The target is a dioxygenase from a Chloroflexota bacterium.

Target sequence: MIRLLLAGYLVAAMTGCAGTGTSAAVPRASSPLPATSPSTQASTPAPIACSKVATPGVTEGPYFKAGSPAASTLTGPGVAGTSLLVTGHVLNLNCAPIVGALLDFWQADGNGQYDNNGYRLRGHQFTDSQGAYRLETVIPGEYPGRTQHIHVKVQAPGGPVLTTQLFFPGSPRNSQDSIFNGALLMQVSSGASTSANYDFILSSE

Starting nanobody, numbered sequentially along its chain: EVQLVESGGGLVQAGESLRLSCAASGSISSMEEAGWYRQPPGKQREGVAAIYGDDATEYAESVKGRFAISKANAKNTVYLQMNSLRPEDTAVYYCKVERRLVAYWGQGTQVTVSS

Structure prediction before any mutation:
Amino acid sequence: MIRLLLAGYLVAAMTGCAGTGTSAAVPRASSPLPATSPSTQASTPAPIACSKVATPGVTEGPYFKAGSPAASTLTGPGVAGTSLLVTGHVLNLNCAPIVGALLDFWQADGNGQYDNNGYRLRGHQFTDSQGAYRLETVIPGEYPGRTQHIHVKVQAPGGPVLTTQLFFPGSPRNSQDSIFNGALLMQVSSGASTSANYDFILSSE
Amino acid sequence: EVQLVESGGGLVQAGESLRLSCAASGSISSMEEAGWYRQPPGKQREGVAAIYGDDATEYAESVKGRFAISKANAKNTVYLQMNSLRPEDTAVYYCKVERRLVAYWGQGTQVTVSS
């Protein structure tokens, strides 16, 4: 039962409130000037140089666990390692942000140890309206056979899963780890705290 | 498409050994990773061992020193030697290979370790 109340009151109202002004001398010519202060708007920096090359995958390895908690902060009591902030975007091949993309991270702690019984250093998140993600974690340790790395699965909504790893520049085992791929090196900055950046580029199909 | 055929499962007593085999069929020229996974009764599937293209290996902590993964590239076959078996190793064991980032899974083979 549809209630369509079309009260068609076209009020030809007030047409012509033209401003017949009084001419009182309102100087309208003052330009207001630079009145606007802008801004406070810190622009979000554009991603530096989207390569338009899909991010390569690498092998999953044996330590993935399904059912990670929703968490962008993986540090906490009992987690060994130096703090690390990883930021970046998930983009398509046209360098447009992918909103609501899943990222599911897992890694060893600073001593190279995985939590296979629980979910420490495991968590998933979704990109925001700018395609951005933010991971608060620790710098993982090496362990036999592997250079320092962070595992991740990345998935656009409704798309295929990319399984890959992020690597650290300057890690001693990078050249000897057969899984290592230089296209997966993060940009790492050291300052008062260590931060890293990586943008994932997904094939649209 | 790669199909995987697992064999070598069965019922054994604690302390005994089994060797699992996973023969890949179809056109696979190399494997970036091959691995064994297991699903214990009532639990999620968990990783057991992986072997990579350069023969590097990784193991779950619970099996280190008891299990050994290997491969024969000419036969497209992956092995899991399981020694000193314990009742907690009871699970369905699955072979997995990755080629060009596509994962292929076997149907699983039951391993039961009685005390």
């Amino acid at each position: 039962m549809i209630r369509l109340l079309l009260a068609g009151y076209l009020v030809a109202a007030m047409t012509g409130c033209a401003g017949t002004g009084t001419s009182a001398a309102v100087p309208r010519a003052s330009s207001p000037l630079p009145a606007t202060s802008p801004s406070t708007q810190a622009s979000t920096p554009a991603p530096i140089a989207c390569s338009k090359v899909a991010t390569p995958g690498v092998t999953e390895g044996p330590y993935f666990k399904a059912g990670s908690p929703a968490a962008s902060t993986l540090t906490g009591p009992g987690v060994a390692g130096t703090s690390l902030l990883v930021t970046g975007h998930v983009l398509n091949l046209n360098c447009a942000p992918i909103v609501g993309a899943l990222l599911d991270f897992w890694q060893a702690d600073g001593n190279g140890q995985y939590d296979n019984n629980g979910y420490r250093l495991r968590g998933h998140q979704f990109t925001d309206s700018q395609g951005a993600y933010r991971l608060e974690t620790v710098i993982p340790g090496e362990y036999p056979g592997r250079t320092q790395h962070i595992h991740v699965k990345v998935q656009a909504p409704g798309g295929p899963v990319l399984t890959t790893q992020l690597f650290f520049p300057g890690s001693p085992r990078n050249s000897q780890d057969s899984i290592f791929n230089g296209a997966l090196l993060m940009q790492v900055s050291s300052g008062a705290s260590t931060s890293a950046n990586y943008d994932f580029i997904l094939s649209s199909e | 498409e790669v199909q995987l055929v697992e064999s070598g499962g069965g019922l054994v007593q604690a302390g005994e050994s089994l060797r699992l085999s996973c023969a890949a069929s179809g056109s696979i020229s190399s494997m970036e990773e091959a691995g064994w996974y297991r699903q214990p009764p009532g639990k999620q599937r968990e990783g057991v061992a992986a072997i990579y293209g350069d023969d590097a290996t990784e193991y779950a902590e619970s099996v280190k020193g008891r299990f050994a993964i290997s491969k024969a590239n000419a036969k497209n076959t992956v092995y899991l030697q399981m020694n000193s078996l314990r009742p907690e190793d009871t699970a369905v064991y699955y072979c997995k290979v990755e080629r060009r980032l596509v994962a292929y899974w076997g149907q699983g083979t039951q391993v039961t370790v009685s005390s």

All structures and mutation effects described here are computed predictions, not measurements.

## Trial 1: E32K/E33Y/A103S

The mutations replace two CDR1 glutamates and a CDR3 alanine in the starting binder, which cannot be placed reliably on the target. Together they are predicted to improve binding greatly, and the variant becomes the running best. Y33 lies against target T59, G61 and P62, while K32 and S103 make no consistent contact. The tyrosine is a plausible contributor, but its effect is not isolated.

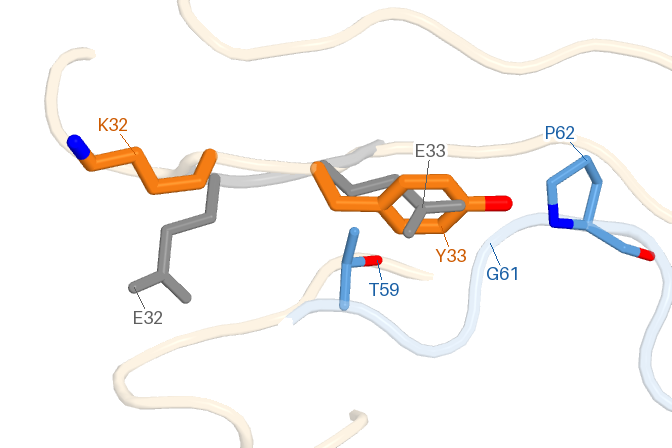
E33Y and E32K near target T59, G61 and P62, with the old binder overlaid on the new pose (old side chains gray, new orange, target residues blue). Dashes in these pictures mark polar contacts in a single prediction; only those that persist from model to model count as bonds in the text.

## Trial 2: D54F

Binder D54, in CDR2, rests against target S178. Phenylalanine is predicted to improve binding and is carried forward. It keeps that contact, and the backbone of neighboring G53 gains a hydrogen bond to S178. Removing a charge may help CDR2 settle against this loop.

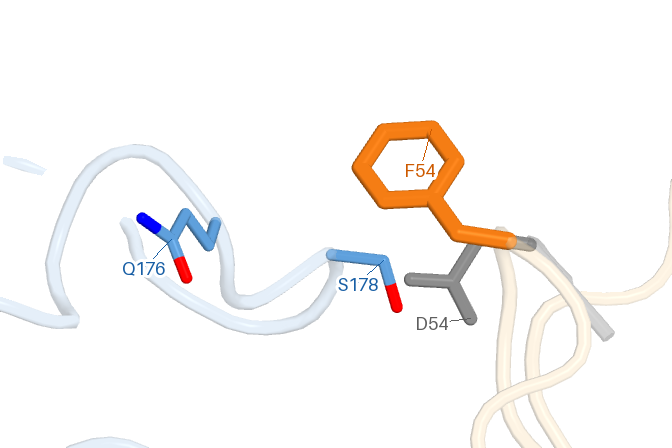
D54F beside target Q176 and S178.

## Trial 3: Y33E

This mutation restores the original glutamate in place of the ring that covers target T59, G61 and P62. Predicted binding is severely impaired, and Y33 stays. The binder loses its defined pose, probably because glutamate cannot supply the broad, flat surface that suits a glycine and a proline.

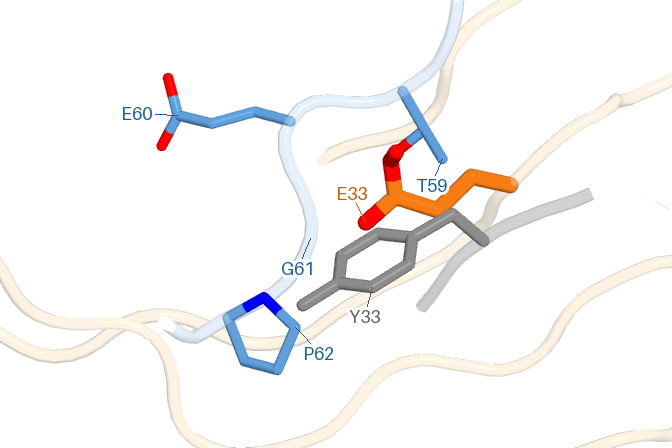
Y33E with target T59, E60, G61 and P62.

## Trial 4: A50V

Binder A50, at the start of CDR2, touches target P62. Valine is predicted to impair binding sharply and is discarded. No reliable complex emerges, which suggests too little room beside the proline for two more methyl groups.

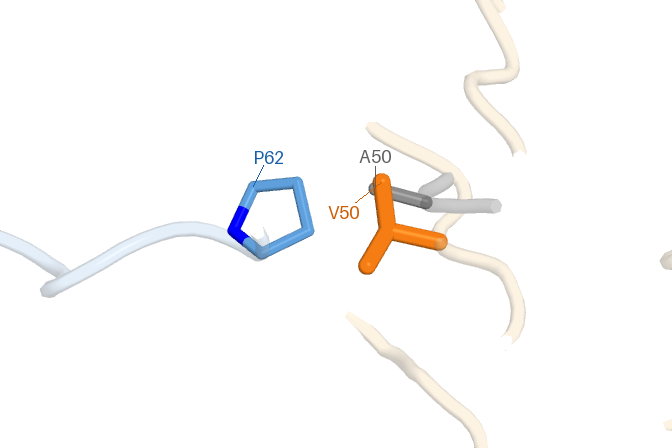
A50V next to target P62.

## Trial 5: K32E/F54D/R100K

In the running best, K32 grazes target S178 and I179, F54 contacts S178, and R100 in CDR3 has no consistent partner. The combination is predicted to impair binding greatly and is dropped. D54 still touches S178 and hydrogen-bonds to it, while E32 and K100 make no lasting contact. Elsewhere, binder Y52 loses its packing on target R146, and the backbone hydrogen bonds from binder G53 to S178 and binder A60 to Y63 disappear. The direction agrees with trial 2, although the mutations' shares cannot be separated.

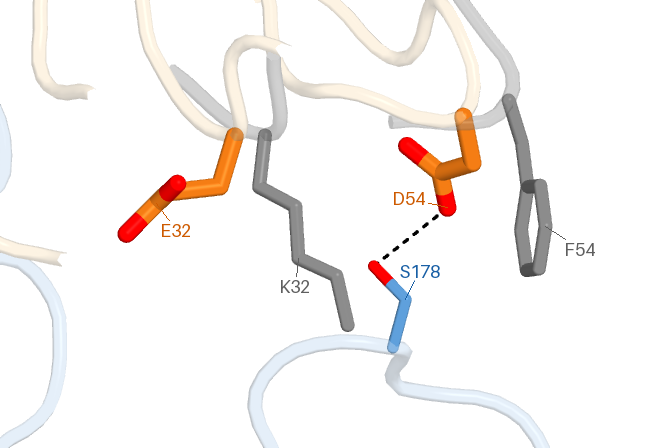
F54D and K32E near target S178, with the old binder overlaid on the new pose.

## Trial 6: Y33R

Arginine replaces the binder tyrosine that lies over target T59, G61 and P62. A large impairment of binding is predicted, so the running best stands. The variant has no dependable placement. With both charges disfavored here, the missing aromatic ring is the likelier cause.

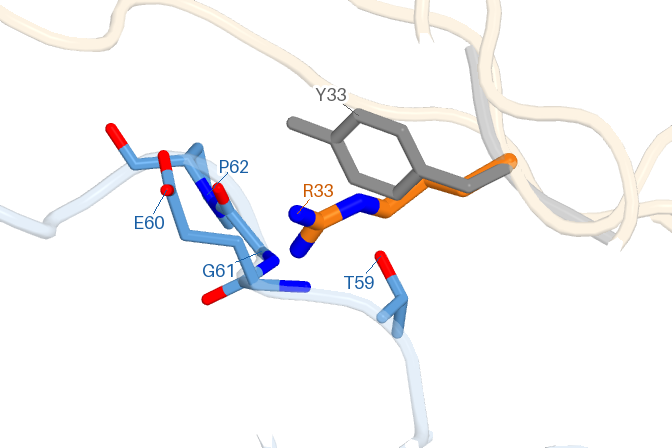
Y33R overlaid on the earlier pose, with target T59, E60, G61 and P62.

## Trial 7: A56L/Y59E/L101F

In CDR2, A56 touches target G145 and the backbone of Y59 hydrogen-bonds to target Y63; in CDR3, L101 sits against target G57 and V58. These mutations are predicted to impair binding heavily, and none is kept. The pose becomes uncertain. Larger side chains at 56 and 101 could crowd the target, but no single mutation can be blamed.

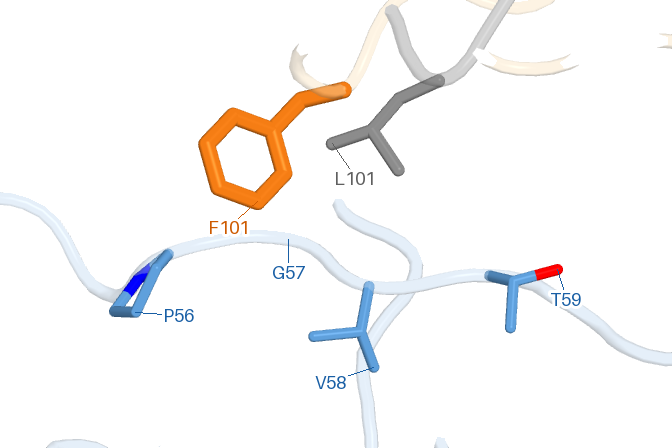
L101F with target P56, G57, V58 and T59.

## Trial 8: Y33S

Serine keeps a hydroxyl at binder position 33 but removes the ring contacting target T59, G61 and P62. It is predicted to impair binding greatly, and tyrosine is retained. The complex is again poorly defined. Acidic, basic and small polar replacements all fare badly, consistent with a need for aromatic packing.

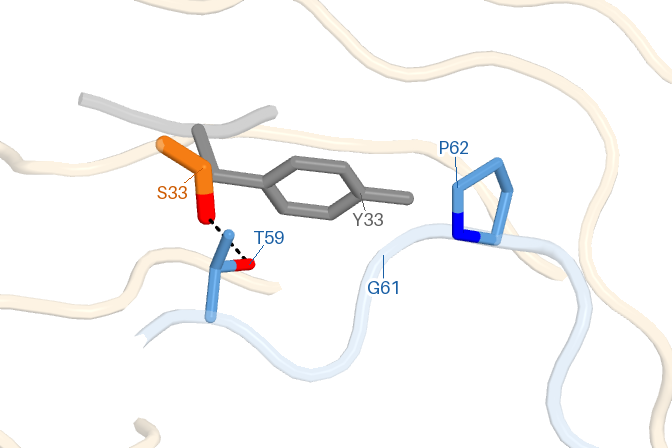
Y33S with target T59, G61 and P62.

## Trial 9: Y52F/Y59T/E98D

Binder Y52 in CDR2 contacts target R146 and I179, Y59 bonds through its backbone to target Y63, and E98 in CDR3 touches and hydrogen-bonds to target T59. The set is predicted to impair binding severely and is rejected. Without a reliable pose, the effects of losing a hydroxyl at 52, a ring at 59 and a methylene at 98 cannot be told apart.

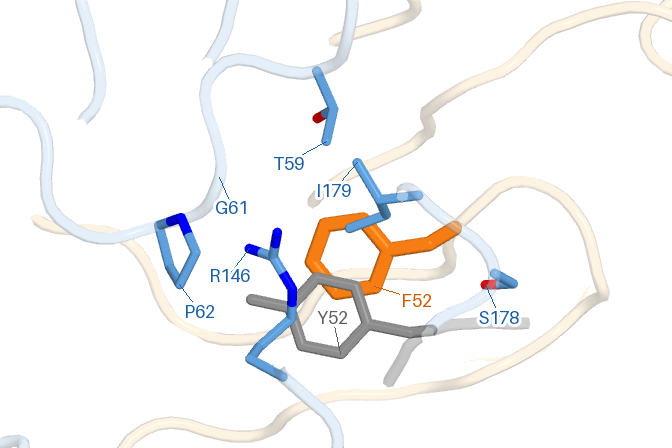
Y52F with target T59, G61, P62, R146, S178 and I179.

## Trial 10: E58Q

Binder E58, in CDR2, lies against target Y63 and Y143. The neutral amide is predicted to impair binding, so glutamate stays. Q58 touches both tyrosines as before, and the contacts do not explain the difference. The negative charge may matter, perhaps because target R146 is nearby.

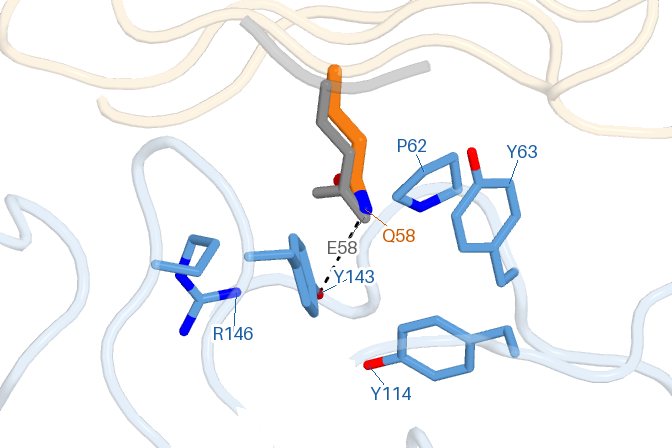
E58Q among target P62, Y63, Y114, Y143 and R146.

## Trial 11: K96H

Binder K96, at the base of CDR3, forms a salt bridge with target E60. With histidine, predicted binding is greatly impaired, and the running best is unchanged. The binder no longer docks consistently. Histidine is shorter and mostly uncharged, so it probably cannot sustain the ion pair.

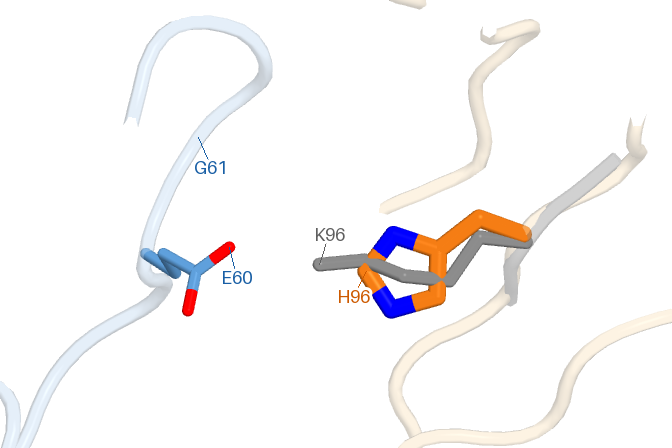
K96H overlaid on the earlier pose, with target E60 and G61.

## Trial 12: K96T

Threonine takes the place of the same lysine, the partner of target E60. This mutation is also predicted to impair binding greatly and is set aside. No clear pose remains. Both replacements point to a need for lysine's reach and positive charge.

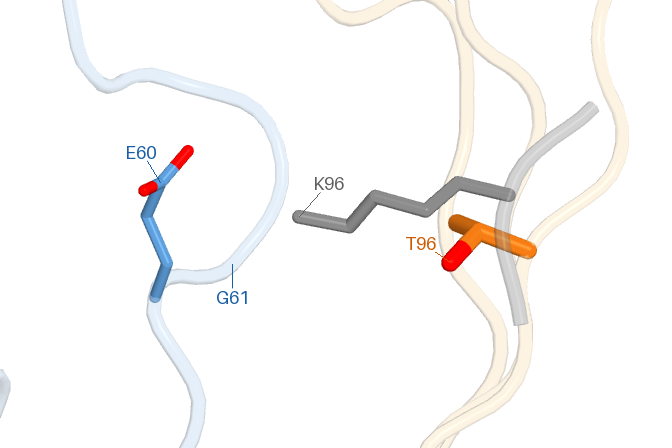
K96T with target E60 and G61.

## Trial 13: E98D

This mutation shortens the binder glutamate that touches and hydrogen-bonds to target T59. The prediction is a large impairment of binding, and E98 is retained. The placement becomes unreliable although the charge is preserved, suggesting that aspartate falls short of the threonine. This mutation alone could account for trial 9.

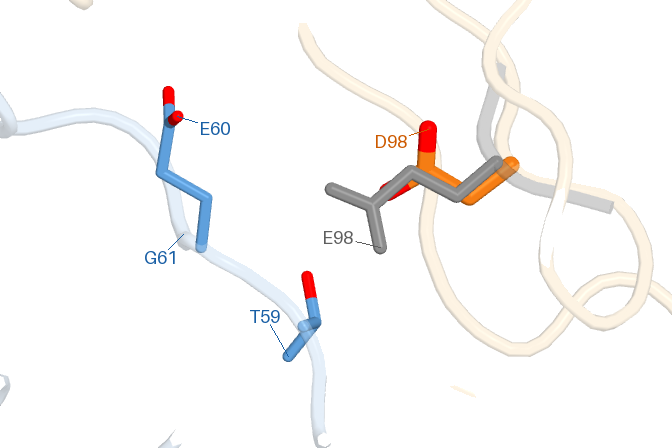
E98D overlaid on the earlier pose, with target T59, E60 and G61.

## Trial 14: Y52D/T57V/E58R

Within CDR2, Y52 contacts target R146 and I179, T57 brushes P144, and E58 rests on Y63 and Y143. The three mutations are predicted to impair binding sharply and are not adopted. The complex cannot be modelled with confidence. Losing the ring at 52 and reversing the charge at 58 are both plausible causes, though neither is isolated.

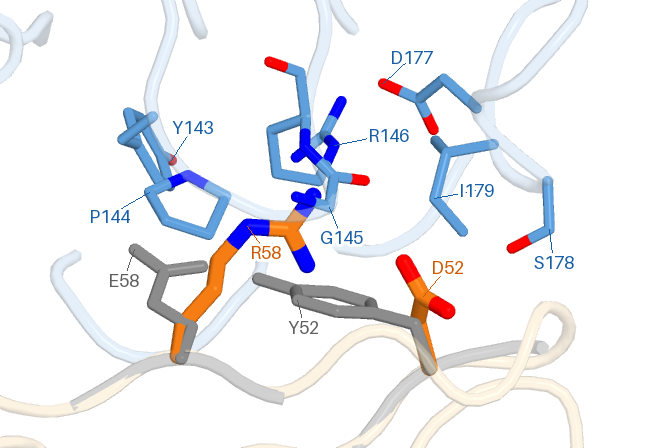
E58R and Y52D overlaid on the earlier pose, with target Y143, P144, G145, R146, D177, S178 and I179.

## Trial 15: Y59T

Binder Y59 engages target Y63 through a backbone hydrogen bond. On its own, threonine is predicted to improve binding greatly, and the variant becomes the running best. The new residue only grazes Y63, but neighboring binder A60 now packs against it. The smaller, branched side chain may let this stretch seat better, though the modest contact changes do not fully explain the gain. Its benefit was evidently masked in trial 9.

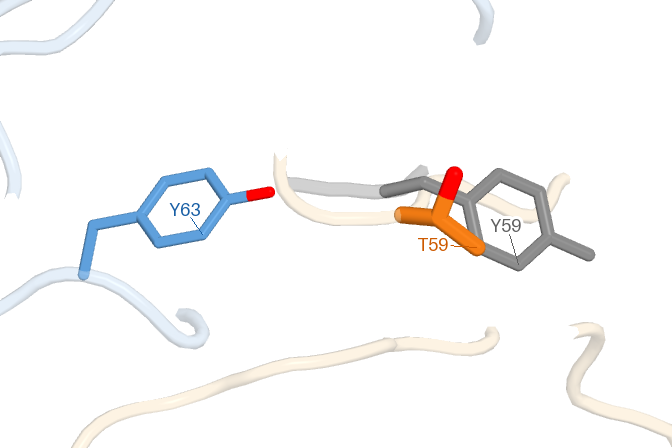
Y59T beside target Y63.

## Overall best design

The best design carries E32K/E33Y/D54F/Y59T/A103S. It has a confidently modelled interface and is predicted to bind far better than the starting nanobody.

Final sequence: EVQLVESGGGLVQAGESLRLSCAASGSISSMKYAGWYRQPPGKQREGVAAIYGFDATETAESVKGRFAISKANAKNTVYLQMNSLRPEDTAVYYCKVERRLVSYWGQGTQVTVSS

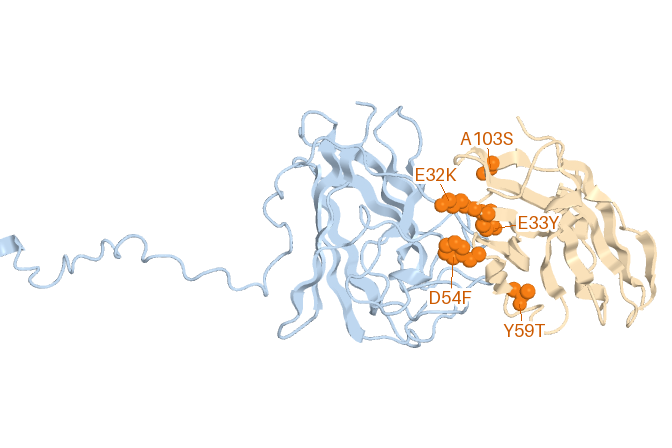
The final complex, with the target pale blue, the binder pale orange and side chains that differ from the start as orange spheres.

The predictions favor a binder that closely fits the target loop from G57 to Y63. They call for an aromatic ring at binder position 33 over G61 and P62, a small residue at 50 beside P62, a long cation at 96 for E60, and glutamate's reach at 98 for target T59. Binder L101 covers G57 and V58. The framework also contributes hydrogen bonds: Y37 to the G61 backbone, and the G47 and A60 backbones to P62 and Y63, respectively.

In CDR2, the predictions prefer glutamate at 58, which in the final design hydrogen-bonds to Y63 and touches Y143. They also favor threonine over tyrosine at 59, and phenylalanine over aspartate at 54 beside S178. Binder Y52 packs against R146 and I179, although it and L101 are never mutated alone.

The changes to avoid are charged or small polar residues at 33, added bulk at 50, loss of charge at 58 or 96, and shortening at 98. Even conservative mutations at this interface can carry a large predicted cost.